The target was an ATP-binding protein from Gammaproteobacteria, or possibly one domain of it, with the sequence: MSQVLKLEIDSQLSNTTLVAMAVRGVCAMTTLSPVEINRLELCLVEIVNNAIEHAYENEAGHPVEVCINLDKTMMNISVSDWGQSIPDDVMQNKTEMVVDPEHPEAWLCSGRGLHIVNKLMDQVTYESNQDKNSFIMKKELRH

The starting binder was a 113-residue nanobody with the sequence: DVQLVESGGGLVQPGGSLRLSCAASESISGFNSLAWYRQGPGEQRELVAVIYNEHPINYADSVKGRFTISRDNAKNMVYLLMSNLRPEDTAVYYCNRIRRDPWGQGTQVTVSS

Co-folded model of the target and the binder:
Amino acid sequence: MSQVLKLEIDSQLSNTTLVAMAVRGVCAMTTLSPVEINRLELCLVEIVNNAIEHAYENEAGHPVEVCINLDKTMMNISVSDWGQSIPDDVMQNKTEMVVDPEHPEAWLCSGRGLHIVNKLMDQVTYESNQDKNSFIMKKELRH
Amino acid sequence: DVQLVESGGGLVQPGGSLRLSCAASESISGFNSLAWYRQGPGEQRELVAVIYNEHPINYADSVKGRFTISRDNAKNMVYLLMSNLRPEDTAVYYCNRIRRDPWGQGTQVTVSS
């Protein structure tokens, strides 16, 4: 039996903390260690900020949807937006780029967060269907 | 390769009304979001209204209560009904998905006495 939580925030960077706190609460129900939870939160913030900064170009008034599916063996987290998709060549190039320190928003789009997420999660995929974009992260839960 | 073509602009007096139309070259029923933007002289393009399939319609504060966005999936049309127009509404209006290249030519709305 799976449990589902769906959260939605407006596309303002100041709202990312609300989602992060909610997801930490769900993680507390799992076997994840505090270190794993802290790192997952950081990656979630990176992915949510990517949706706001890349997909919506910091334009407020758009939804960012976070869906958590939790069962006994798996935690699935998806982050969805309806903005501009990430080009395939950017997704395939996971090499960290040198970024201008005066433009920290470019660090979020550089793929650095994706690299960390791939180390922490068992699977990370990106889907773009029609005009809905989703990052889907899966973590196997230990018994 | 969806083309969106704006029409319905024109010269109107303050307090007047216009309905803008946006015709799509193919079905829009699969689009989760459609929006109207506008760009005044020397300004950046700004979001005016966006209609989603599964979320509330969002309007810029400056147009709330005066403008209404709608879509007709059967006719592949998006509309912007503008009422109680003001001189600051003067702009080129564009129909698009959320900030997707390329943009159409737009349709000019001029509010002047």
């Amino acid at each position: 039996m799976s449990q589902v939580l769906k959260l939605e925030i407006d596309s303002q960077l100041s709202n990312t903390t609300l989602v992060a706190m909610a997801v930490r609460g769900v993680c507390a129900m799992t076997t994840l260690s505090p270190v794993e939870i802290n790192r997952l939160e950081l990656c979630l913030v990176e992915i949510v900020n990517n949706a706001i900064e890349h997909a919506y170009e910091n334009e407020a008034g758009h939804p960012v949807e976070v869906c958590i599916n939790l069962d006994k063996t798996m935690m699935n987290i998806s982050v969805s937006d309806w903005g501009q998709s990430i080009p395939d060549d950017v997704m395939q190039n996971k090499t960290e780029m040198v970024v201008d320190p005066e433009h920290p928003e470019a660090w979020l789009c550089s793929g650095r967060g994706l690299h960390i997420v791939n180390k922490l999660m068992d699977q990370v995929t990106y889907e773009s269907n029609q005009d809905k974009n989703s990052f889907i992260m899966k973590k196997e839960l230990r018994h | 390769d969806v083309q969106l073509v704006e029409s319905g602009g024109g010269l109107v007096q303050p307090g007047g009304s216009l309905r803008l139309s946006c015709a799509a070259s193919e079905s829009i029923s699969g689009f989760n979001s459609l929006a109207w933007y506008r760009q005044g002289p020397g300004e950046q393009r700004e979001l005016v209204a966006v209609i989603y399939n599964e979320h509330p319609i969002n309007y810029a504060d400056s147009v709330k209560g005066r403008f209404t966005i709608s879509r007709d999936n059967a006719k592949n049309m998006v509309y912007l009904l503008m009422s109680n127009l003001r001189p600051e509404d003067t702009a080129v209006y564009y129909c698009n998905r959320i900030r997707r290249d390329p943009w159409g030519q737009g349709t000019q709305v001029t509010v002047s006495s």

The site consisted mostly of target loops and combined acidic side chains with the rings of Tyr56, His62, Pro63 and Trp82. The binder's Tyr37, Leu47 and Arg99 gathered around target Glu59, while CDR2 lay along Gly61 to Pro63 and reached Glu8. CDR1 met target Trp82 and Asp131, and CDR3 extended to Gly83 and Gln84. Residues are numbered sequentially along each chain, not by an antibody scheme.

All structures and binding outcomes were computed, and none was measured. Each mutant was made from the best binder so far, termed the reference, and compared with it.

Ser33→Ile, in CDR1, was predicted to impair binding. The serine had only grazed target Trp82 and Asp131, and the mutant could not be placed on the target with confidence. There may have been too little room for a larger, branched side chain.

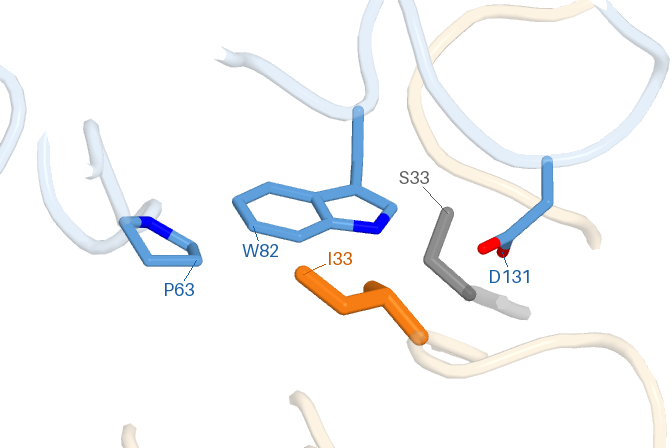
Ser33→Ile is shown with the old side chain in gray, the new one in orange, and target Pro63, Trp82 and Asp131 in blue. Each close-up shows one of several predicted models, with close polar atoms joined by dashes; a bond that most other predictions lack is treated as absent in the text.

Ser33→Ala ranked higher and became the reference. Alanine kept only a marginal contact with target Asp131. Elsewhere, binder Leu47 came to rest against target His62, and binder Arg99 lost its packing against target Glu57. Since the alanine added no contact of its own, the benefit was probably indirect, perhaps because removing the hydroxyl let the surfaces settle differently.

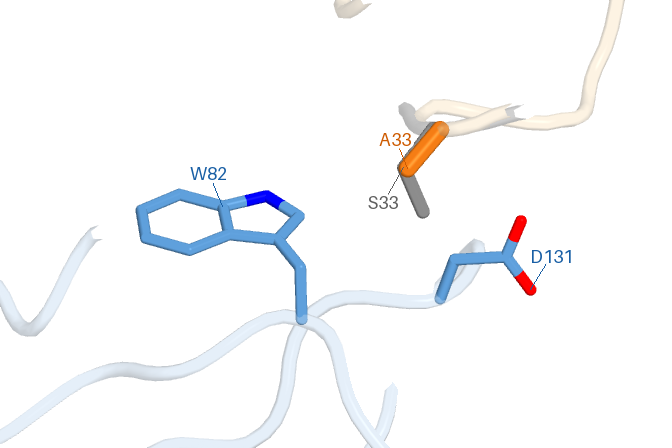
Ser33→Ala is shown with target Trp82 and Asp131.

Asn32→Lys, at the neighboring CDR1 position, was favored by the calculation and was carried forward. Like asparagine, lysine lay against target Trp82 and formed a hydrogen bond from its own backbone to target Asp131. The differences arose around it: binder Phe31 now met target Gln130 and Asp131, and binder Arg97 bonded to the Gln130 backbone. Binder His55 and Asn58 lost packing against target Trp82 and Gly61, respectively. Closer engagement of the Gln130 loop may have outweighed those losses.

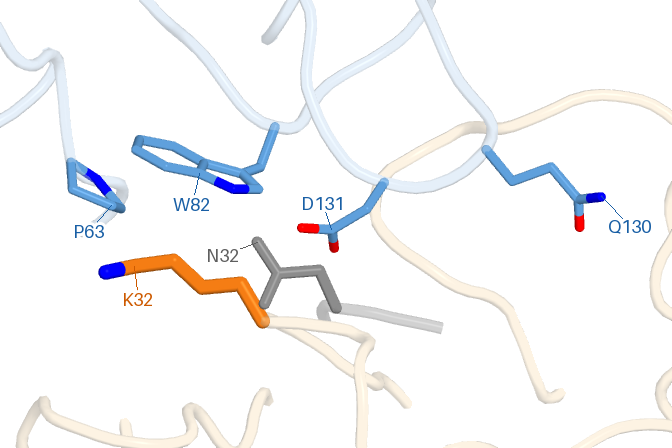
Asn32→Lys is shown with target Pro63, Trp82, Gln130 and Asp131.

With Ala33→Arg, the modelled interface deteriorated sharply. Alanine had just brushed target Asp131, and no reliable pose emerged for the mutant. Although a nearby carboxylate could in principle attract arginine, the bulk of the side chain apparently mattered more.

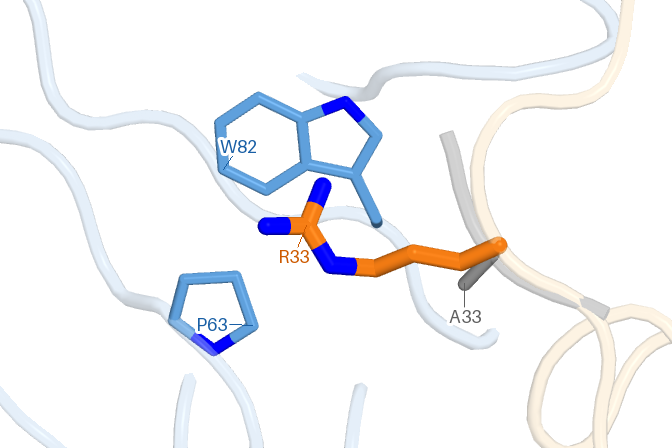
Ala33→Arg is shown with target Pro63 and Trp82.

Ala33→Leu ranked far lower. The light contact of alanine with target Asp131 again gave way to a complex that could not be modelled confidently. Because leucine is uncharged, size was the likeliest common explanation for the results with isoleucine, arginine and leucine.

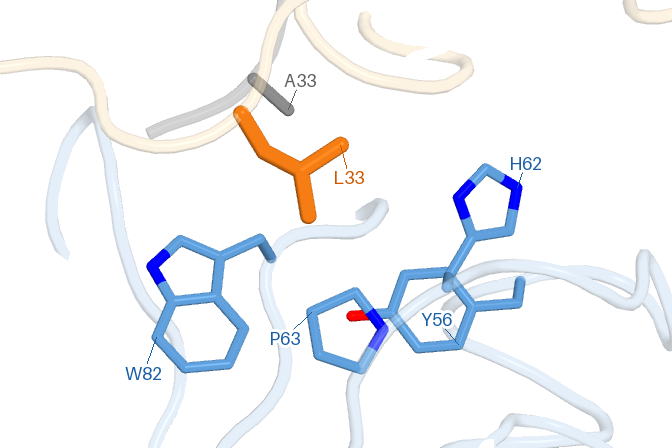
Ala33→Leu is shown with target Tyr56, His62, Pro63 and Trp82.

Phe31→Asp, also in CDR1, was predicted to improve binding and joined the reference. Phenylalanine had rested on target Gln130 and Asp131, whereas aspartate made no lasting contact, and the binder shifted its pose. Binder Lys32 now formed hydrogen bonds to target Ser128 and the Asn129 backbone and lay against Gln130. In exchange, its backbone bond to target Asp131 was lost, as were the bonds from binder Tyr52 and Arg97 to the backbones of target Gly61 and Gln130. Removing the aromatic ring may have allowed the lysine to reach its new partners.

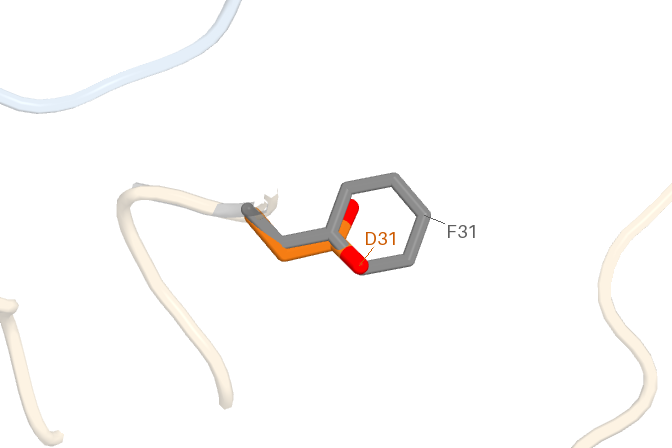
Phe31→Asp is shown with the old binder laid onto the new pose and no target residue near enough to draw.

Lys32→Leu was strongly disfavored. Besides its hydrogen bonds to target Ser128 and Asn129, lysine had packed against Trp82 and the stretch from Gln130 to Asn133. The mutant had no dependable pose. Leucine is shorter, branched and without a side-chain hydrogen-bond donor, so it presumably could not serve this polar patch.

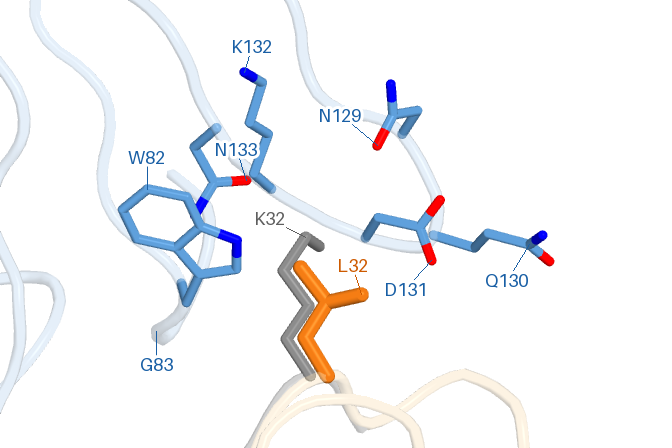
Lys32→Leu is overlaid on the earlier design's pose, with target Trp82, Gly83 and Asn129 to Asn133.

Glu54→Gly, in CDR2, improved the modelled interface and was retained. Glutamate had pressed against target Asp131, bringing two negative charges together. Glycine removed that pairing and made a backbone hydrogen bond to target Trp82, although binder Lys32 no longer packed against Trp82. Relief of repulsion and a more adaptable backbone could both have contributed.

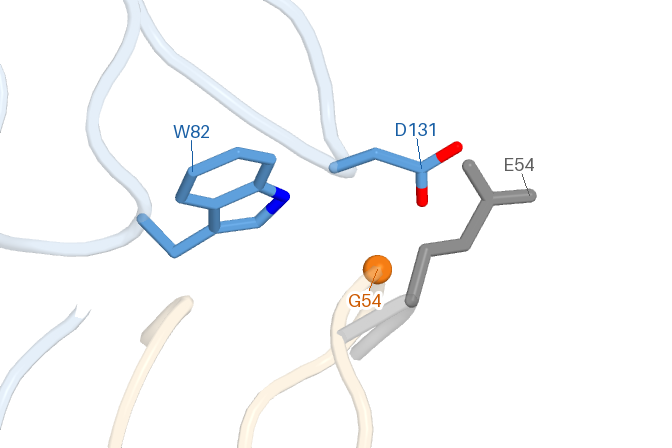
Glu54→Gly is shown with target Trp82 and Asp131.

Asp31→Ile left the ranking essentially unchanged, and the reference kept aspartate. Neither side chain held a consistent contact with the target, though binder Lys32 regained its packing against target Trp82. That such different residues performed alike suggested that the earlier gain here came from removing phenylalanine more than from adding a charge.

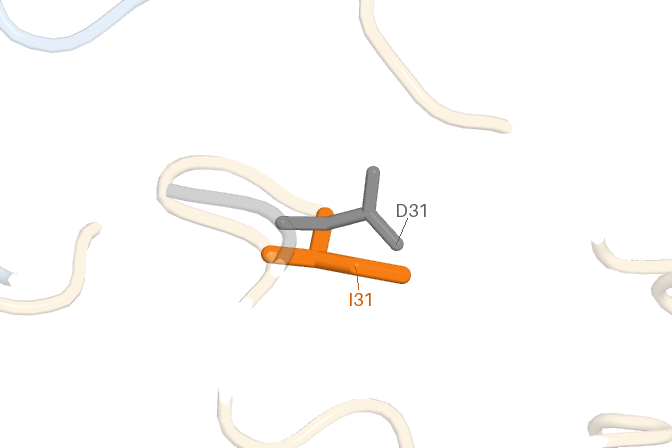
Asp31→Ile is shown with no target residue close enough to be drawn.

Asn58→Thr, in the binder's CDR2, was neither favored nor disfavored and was not adopted. Asparagine had formed a hydrogen bond to the backbone of target Gly61, a residue that threonine scarcely reached. The bond therefore seemed to contribute little, as can happen when water offers a comparable partner.

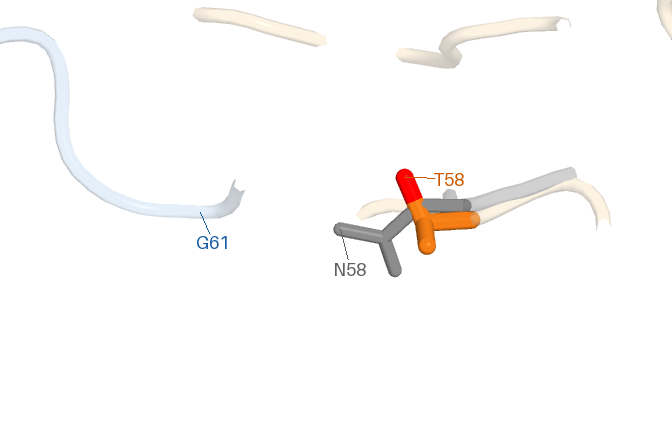
Asn58→Thr is shown with target Gly61.

Arg99→Leu, in CDR3, was predicted to impair binding severely. Arginine had lain against target Glu59 and formed a salt bridge with it, and without it the binder could not be positioned reliably. Leucine offers no counter-charge, and it may have left the carboxylate partly enclosed by the binder but poorly compensated.

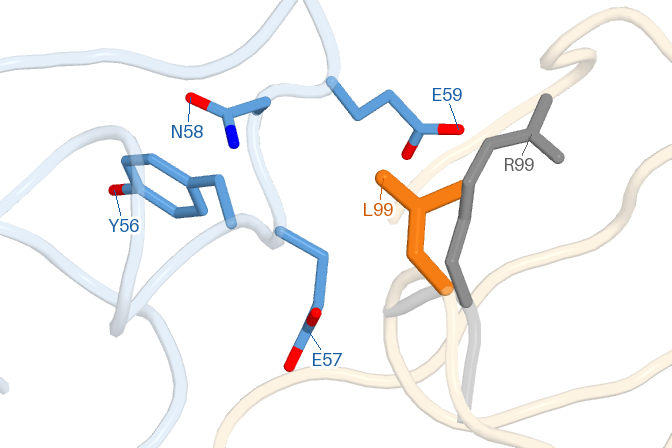
Arg99→Leu is overlaid on the earlier design's pose, with target Tyr56, Glu57, Asn58 and Glu59.

Lys32→Asn, which restored the starting residue, ranked lower. Asparagine formed a hydrogen bond to the backbone of target Gly83 but gave up the bonds to Ser128 and Asn129 and the packing along Gln130 to Asn133. Polarity alone thus appeared insufficient. Together with the leucine mutant, this pointed to the value of a long side chain with a hydrogen-bonding tip.

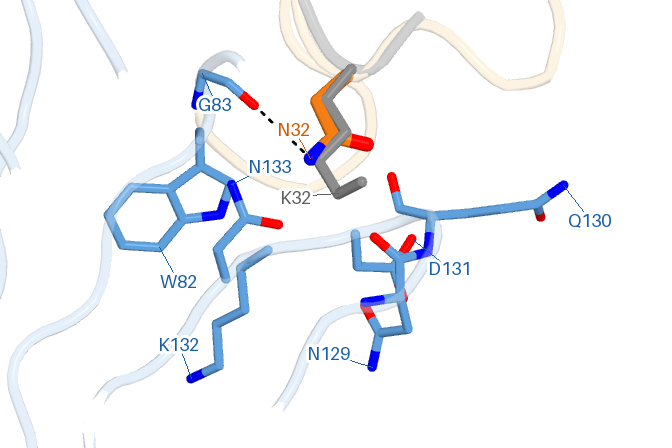
Lys32→Asn is shown with target Trp82, Gly83 and Asn129 to Asn133.

Gly54→Pro caused a large deterioration of the modelled interface. Glycine had bonded through its backbone to target Trp82, while the proline mutant yielded no trustworthy pose. Proline also avoids a negative charge near target Asp131, so neutrality was evidently not enough. Its ring restricts the backbone and removes the amide hydrogen, either of which could have disturbed this part of CDR2.

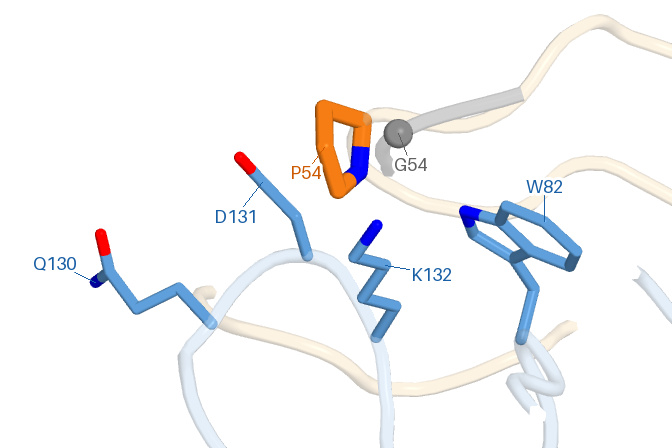
Gly54→Pro is overlaid on the earlier design's pose, with target Trp82, Gln130, Asp131 and Lys132.

Ala33→Leu, now tested in a reference carrying Asp31 and Gly54, was heavily disfavored. Alanine at this stage made only a glancing contact with target Trp82, and leucine once more left the placement of the binder uncertain. The intervening mutations and the shift in pose had apparently opened no extra room.

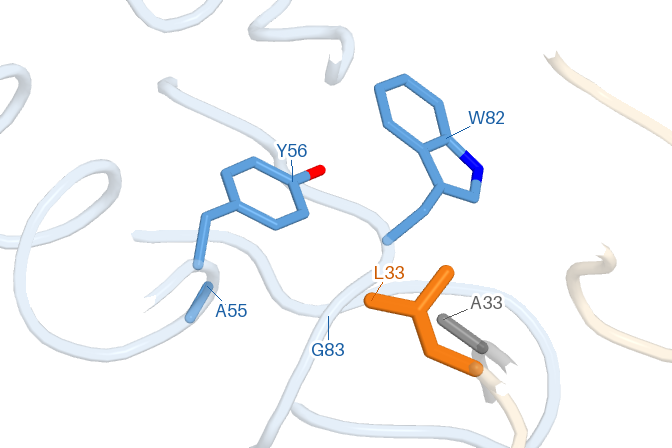
Ala33→Leu is overlaid on the earlier design's pose, with target Ala55, Tyr56, Trp82 and Gly83.

Arg100→Lys, in CDR3, ranked about level with the reference, so arginine stayed. Both residues packed against target Gln84 and formed a hydrogen bond to it. Either long, basic side chain seemed able to fill this role.

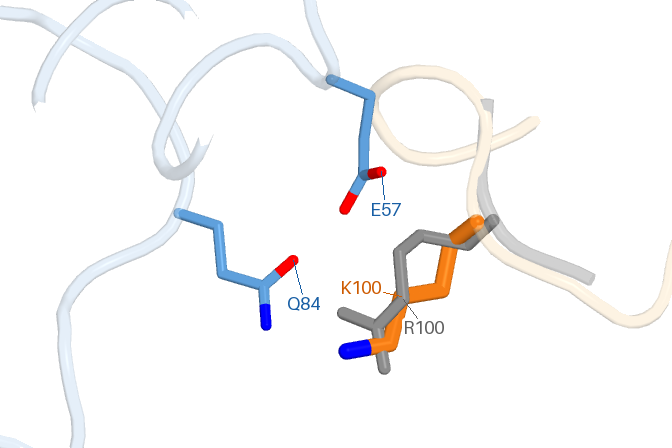
Arg100→Lys is shown with target Glu57 and Gln84.

The best design combined Phe31→Asp, Asn32→Lys, Ser33→Ala and Glu54→Gly. It ranked far higher than the starting nanobody, and its interface was predicted with confidence. Its sequence was: DVQLVESGGGLVQPGGSLRLSCAASESISGDKALAWYRQGPGEQRELVAVIYNGHPINYADSVKGRFTISRDNAKNMVYLLMSNLRPEDTAVYYCNRIRRDPWGQGTQVTVSS

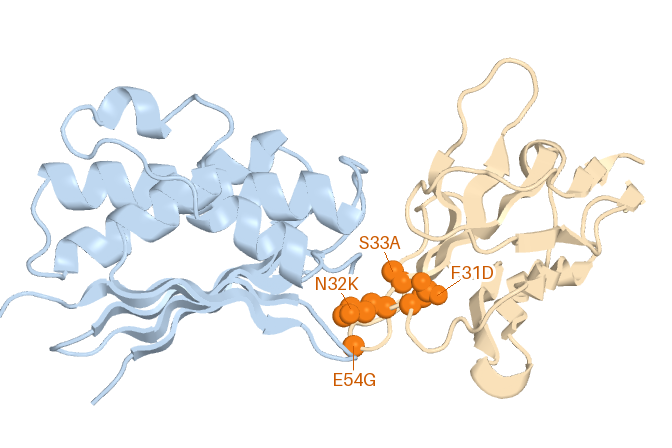
The final complex is shown with the target in pale blue, the binder in pale orange and the side chains that differ from the start as orange spheres.

Overall, the predictions favored a binder held by two basic residues. Lys32 supplied the reach and hydrogen bonding suited to the target segment from Ser128 to Asn133, and Arg99 paired with target Glu59, supported by binder Tyr37 and Leu47. Binder Val50, Tyr52, His55 and Ile98 together covered target Tyr56, His62, Pro63 and Trp82, although their importance was not tested by mutation. Small residues were preferred at two binder positions near target Trp82 and Asp131: alanine at 33 and glycine at 54.

There was more latitude elsewhere in the binder, with aspartate or isoleucine at 31, asparagine or threonine at 58, and arginine or lysine at 100 ranking alike. The calculations argued against phenylalanine at 31, a shorter or hydrophobic side chain at 32, bulk at 33, glutamate or proline at 54, and a hydrophobic replacement for the salt-bridging arginine at 99.